# Editing a nanobody against an SMI1/KNR4 family protein

Our target was an SMI1/KNR4 family protein from Cyanophyceae: MIGQWQKLFSQLEVIDPGSEICTREEIFLFEDRNGIVLPSGYKEYSQVFGTGLFGYGMHVYAPTSYLIEYSKETLESFRETLVMFPSEDLQRDERLDSLFQSSLIFGDDSGAHVALWDLRTYGDDENYDIYWVDIDLIDEEYLIGRDFFEFISGFCLSKASYDFLPIDKRPPLEQPQRFESFTQPNSLENFTQLNSL

Our starting nanobody, numbered sequentially along the chain, was: QVQLVESGGGLVQAGASLRLSCAASGSLSGVRVVSSGWYRQAPGKQRELVAAIRYADDEINYADSVKGRFTISRDRAKNMVYLQMNSLKPEDTAVYYCNFDFVDDHIMRSSWGQGTQVTVSS

Nothing was measured; every structure and every effect on binding was a model's prediction.

## R54F

The first candidate carried R54F in CDR2, and its predicted affinity fell far below that of the starting design. The arginine had rested against target F85 and L137 and hydrogen-bonded to the L137 backbone. Phenylalanine could not donate that bond, and it ended up beside target R33, with the binder in a different pose. R54 may therefore have helped set the orientation, and it stayed.

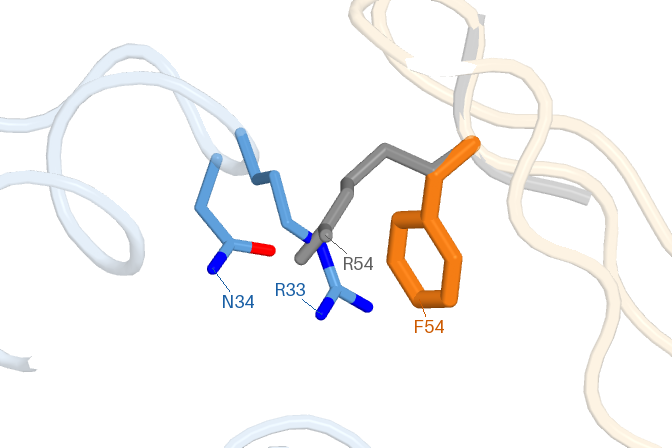
R54F near target R33 and N34, with the old binder laid onto the new pose (old side chain gray, new one orange, target residues blue). Throughout, dashed lines are the polar contacts of just the one model drawn; only those that persist from model to model count as bonds in the text.

## R32P

The computed verdict on R32P, in CDR1, was greatly reduced binding. R32 had formed a salt bridge with target D136 and a hydrogen bond to the backbone of target G111. Proline offered neither charge nor a donor, and might also have distorted the loop. The model could not place this candidate reliably, and it was dropped.

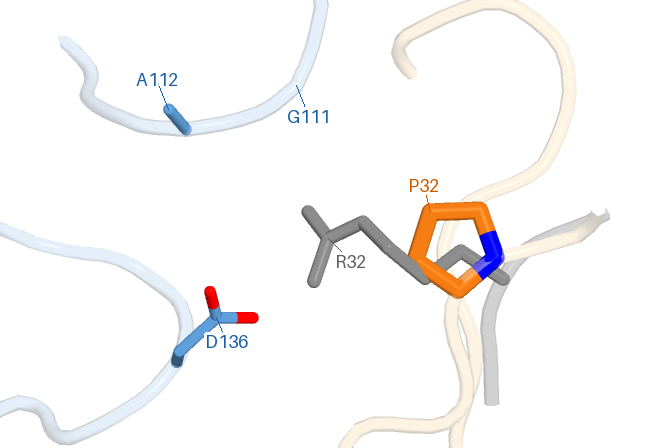
R32P with target G111, A112 and D136.

## S35F, A52L and N61H

With S35F in CDR1 and A52L and N61H in CDR2, the modelled interface was worse than the starting one. All three larger side chains touched target F85, and H61 kept the hydrogen bond to the target's M84 backbone. But the pose shifted, and CDR3 lost contacts with target Y66, Y70 and S77. Perhaps bulk at one patch pulled the binder from another, though we could blame no single edit. None was kept.

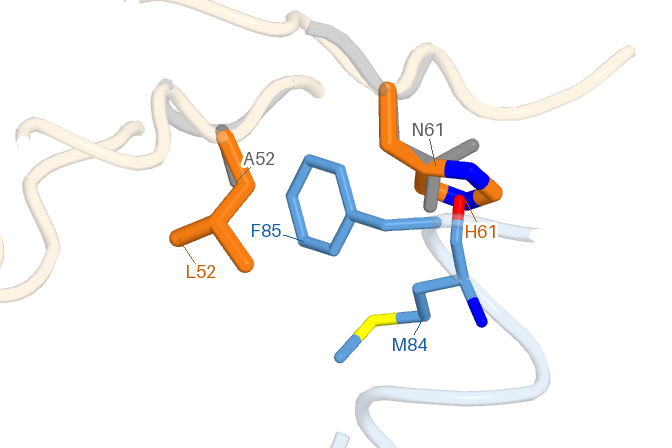
N61H and A52L near target M84 and F85, with the old binder laid onto the new pose.

## E59Y

Given E59Y in CDR2, the nanobody was expected to bind better. Glutamate had only grazed target F85, whereas tyrosine packed against it and hydrogen-bonded to the backbone of target P86. An aromatic ring with a polar tip plausibly suited this hydrophobic loop better than a charge. This candidate became the current lead.

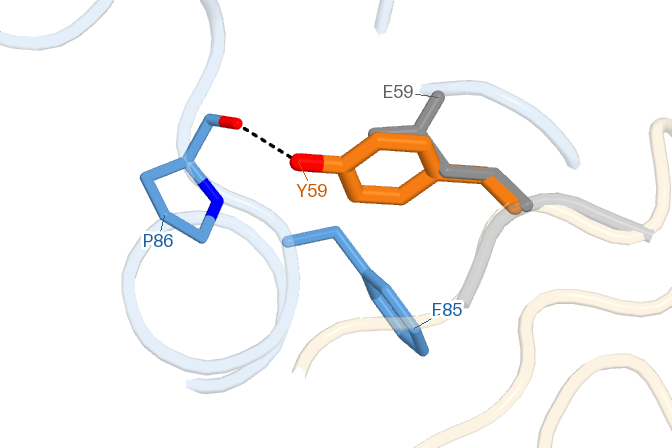
E59Y with target F85 and P86.

## R109Y

The predicted affinity conferred by R109Y, in CDR3, exceeded that of the current lead. Here the contacts offered little explanation: arginine had leaned on target F191, while tyrosine found no lasting partner. Elsewhere, framework Y39 gained packing against target M84, so the benefit may have been indirect. The edit was carried forward.

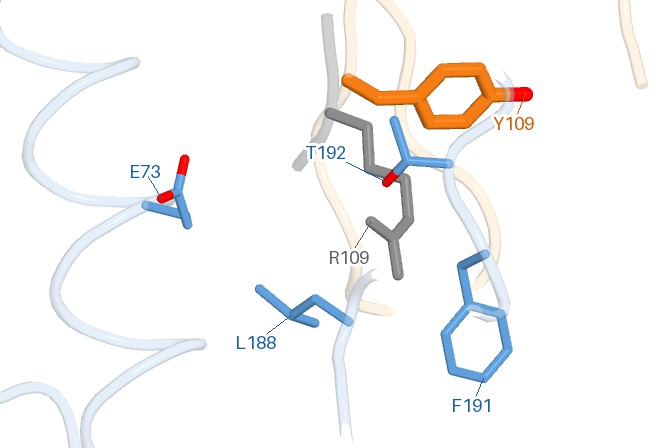
R109Y with target E73, L188, F191 and T192.

## D101L, D104Y and H106R

The model's verdict on D101L, D104Y and H106R, all in CDR3, was improved binding. Both aspartates had been nearly idle. Now L101 lay against target E80, T81 and M84, and Y104 reached target L194. R106 gave up the histidine's contacts with target Y66 and Y70, stayed against target D108, and hydrogen-bonded to target H59 and Y61.

The pose shifted too. Binder Y39 gained a hydrogen bond to target E80, while CDR2 lost some packing on target L137 and the bond to P86. Shedding negative charge near an acidic surface may have helped, but the credit belonged to the trio, and all three joined the current lead.

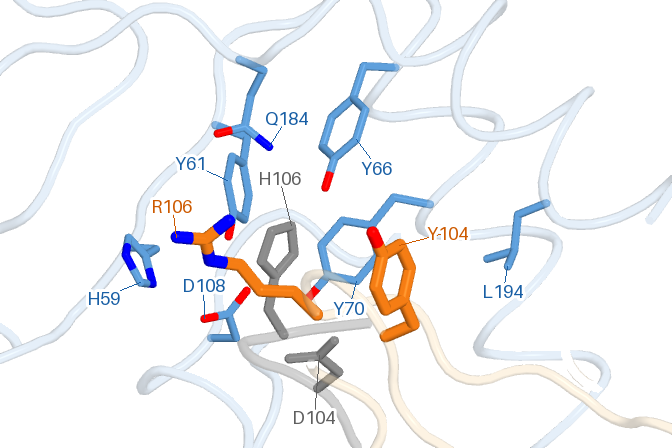
H106R and D104Y with target H59, Y61, Y66, Y70, D108 and L194.

## R32Q

With R32Q, the predicted interface was worse than that of the current lead. Glutamine was polar, but shorter and neutral, and it held neither target D136 nor G111. Binder V34 also lost touch with D136. This suggested that arginine's charge and reach mattered, and R32 remained.

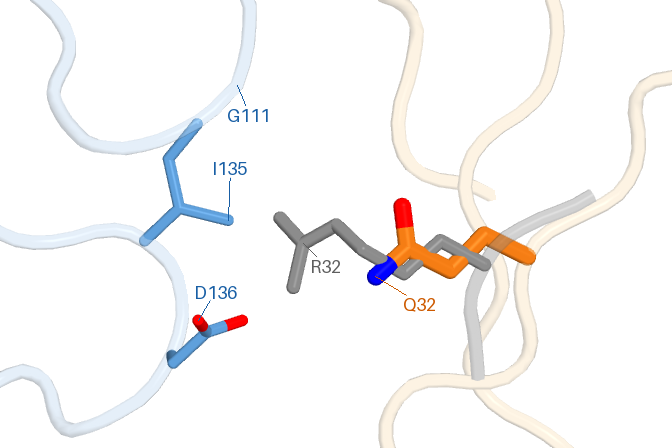
R32Q with target G111, I135 and D136.

## Y109W

Given Y109W, the nanobody was predicted to bind about as before. By now, Y109 had settled against target E73, F191, L194 and N195. Tryptophan kept only E73 and F191, so the larger ring found no new partner. Tyrosine stayed.

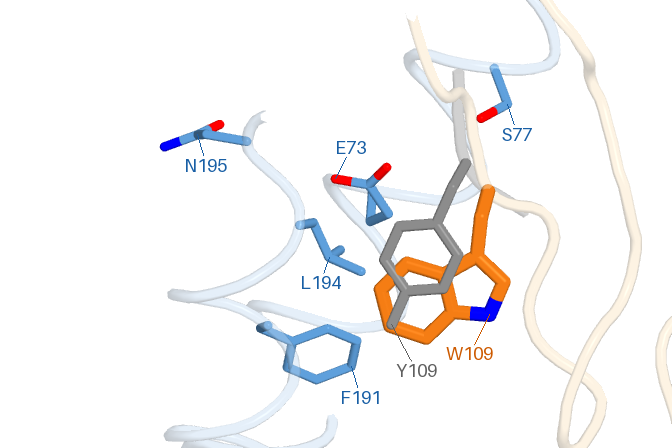
Y109W with target E73, S77, F191, L194 and N195.

## I53L

The computed affinity with I53L, in CDR2, roughly equalled that of the current lead. Both isomers merely brushed target F85, so moving a methyl branch probably changed little that the target encountered. The edit was left behind.

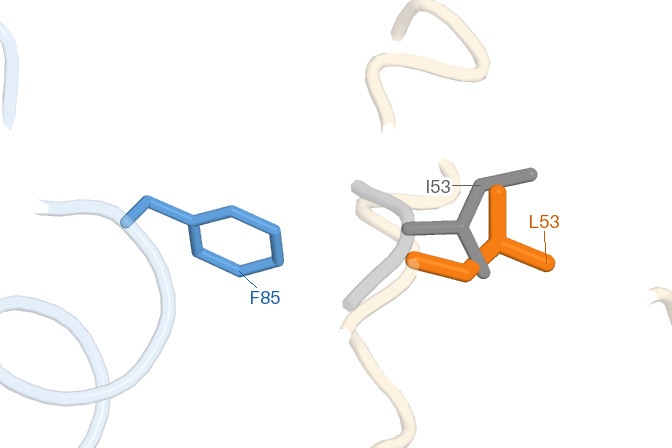
I53L with target F85.

## R32N, N61G and I107Y

The verdict on R32N, N61G and I107Y, one in each CDR, was sharply reduced predicted binding. In the current lead, R32 held target D136 and G111, N61 bonded to the target's M84 backbone, and I107 sat among target Y66, Y70, E73 and F191. The edits shortened one polar side chain, removed another and added bulk among aromatic rings. No trustworthy pose emerged, so we could not divide the blame. All were discarded.

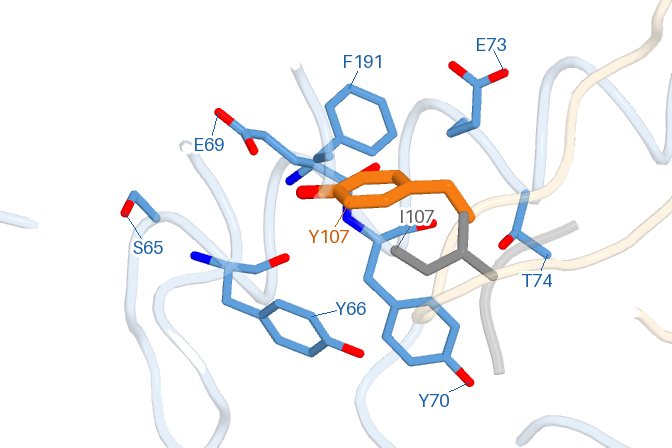
I107Y near target Y66, Y70, E73 and F191, with the variant laid onto the earlier design's pose.

## Y109K

With Y109K, the modelled interface was about as good as that of the current lead. The ring's packing disappeared, but the backbone of K109 hydrogen-bonded to target S77, which binder L101 now also touched. An aromatic side chain thus seemed dispensable here, although the current lead kept Y109.

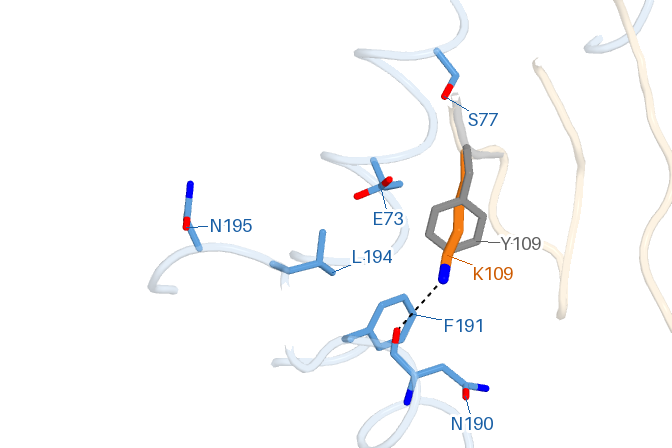
Y109K with target E73, S77, F191, L194 and N195.

## R32H, R106F and M108K

Given R32H, R106F and M108K, the nanobody was expected to bind far worse. H32 hydrogen-bonded to target D136, but the salt bridge and the bond to G111 were gone. F106 still lay against target H59 and D108, without arginine's hydrogen bonds. K108 retained only packing on target S77, losing methionine's contacts with target T74 and F78 and its backbone bonds.

Binder Y39 also released target E80 and M84, and new packing elsewhere evidently did not compensate. Lost polar anchors were a plausible cause, though no edit was isolated. The current lead stood.

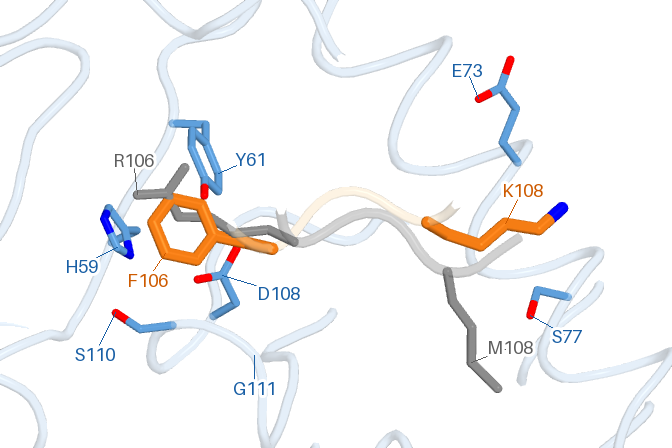
R106F and M108K with target H59, Y61, S77, D108 and S110.

## I107V

The predicted affinity conferred by I107V surpassed that of the current lead. Valine, one carbon smaller, kept target Y70 and E73 and exchanged Y66 and F191 for L188. Meanwhile, binder F102 reached target F191, and binder M108 reached target I135. The trim may have let CDR3 seat more comfortably, and it was carried forward.

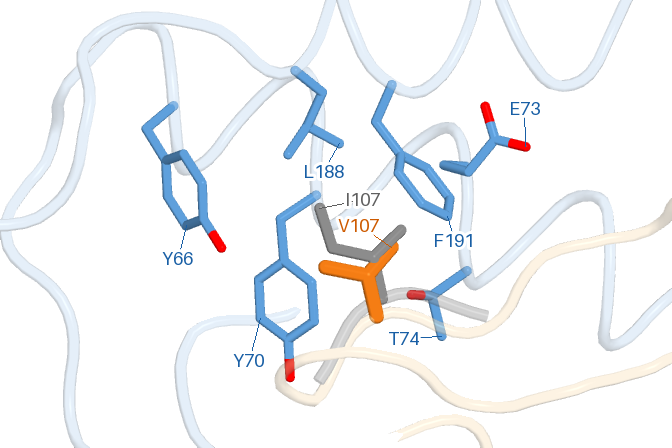
I107V with target Y66, Y70, E73, L188 and F191.

## F102Y

The computed verdict on F102Y, in CDR3, was essentially unchanged binding. Phenylalanine had rested on target F191; tyrosine only skimmed it, and its hydroxyl gained no bond to the target. That contact seemed forgiving, and F102 stayed.

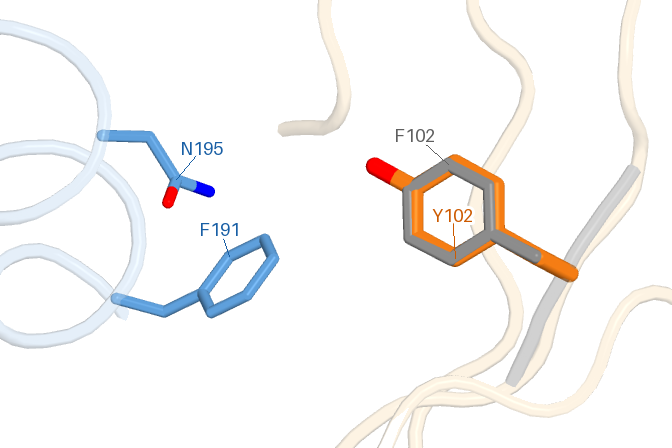
F102Y with target F191 and N195.

## D57E

With D57E in CDR2, the predicted interface was on a par with that of the current lead. Either acid only grazed target L137, which offered no charge to pair with. Binder M108 lost target I135 at no evident cost. The edit was not adopted.

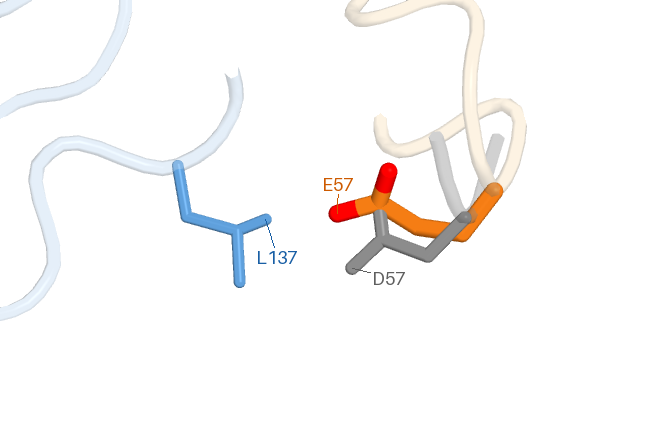
D57E with target L137.

## V107L

Given V107L, the nanobody was predicted to bind much more weakly. Leucine touched target Y70 but lost E73 and L188. Since isoleucine, of equal size, had served in earlier leads, shape probably mattered: valine and isoleucine both branched nearer the backbone than leucine. V107 remained.

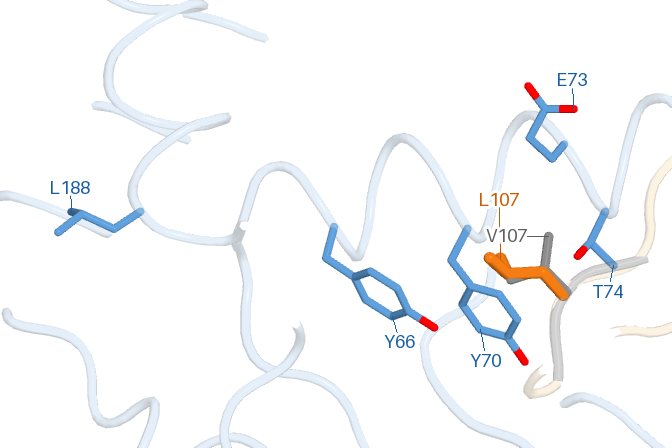
V107L with target Y66, Y70, E73, T74 and L188.

## R106K

The modelled affinity with R106K about matched that of the current lead. Arginine had by then been hydrogen-bonding to target Y61 and Q184; lysine bonded to target Y66 instead and lay against Y61 and Y70. Both touched target D108, hinting that a positive charge near that acid mattered more than the exact partners. R106 was retained.

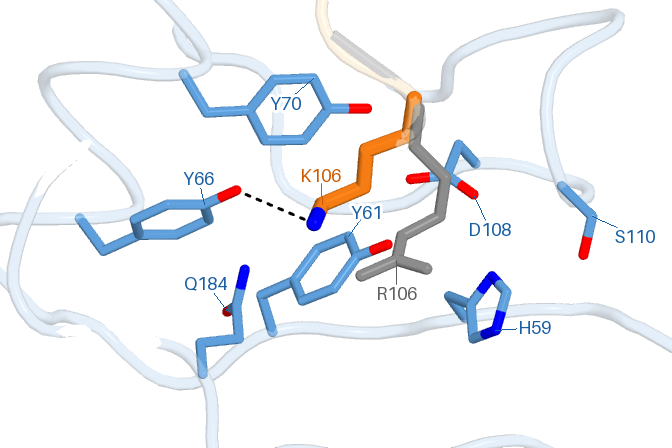
R106K with target H59, Y61, Y66, Y70, D108 and Q184.

## E59Y, D101L, D104Y, H106R, I107V and R109Y together

The best design combined these edits and was predicted to bind far better than the start, with a confidently modelled interface.

Its sequence was: QVQLVESGGGLVQAGASLRLSCAASGSLSGVRVVSSGWYRQAPGKQRELVAAIRYADDYINYADSVKGRFTISRDRAKNMVYLQMNSLKPEDTAVYYCNFLFVYDRVMYSSWGQGTQVTVSS

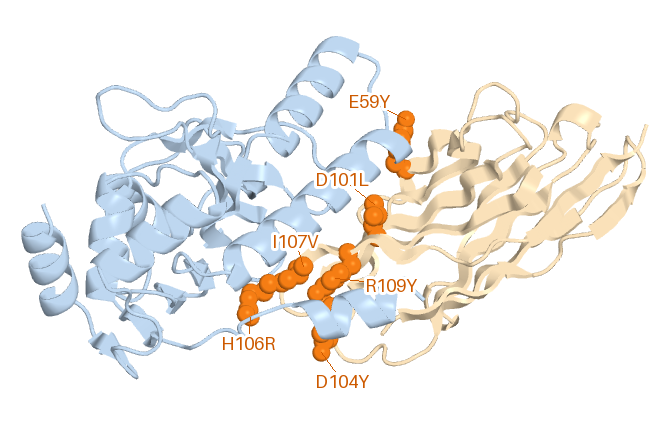
The whole final complex, with the target pale blue, the binder pale orange and the changed side chains as orange spheres.

So what did this target want? The predictions favored binder R32 against target D136 and G111. Around target M84, F85 and L137, they favored binder R54 and an aromatic Y59, with S35, A52 and N61 left as they were.

In CDR3, they favored a small, beta-branched V107 against target Y70, E73 and L188. With less certainty, because the evidence came largely from grouped edits, they favored hydrophobic L101 and M108 along the target helix, Y104 near target F191, and arginine or lysine at 106 near target D108. Binder positions 53, 57 and 102 tolerated conservative swaps, and 109 took tyrosine, tryptophan or lysine about equally.

They argued against replacing R32, putting phenylalanine at 54 or leucine at 107, enlarging 35, 52 and 61 together, and stripping several polar anchors at once.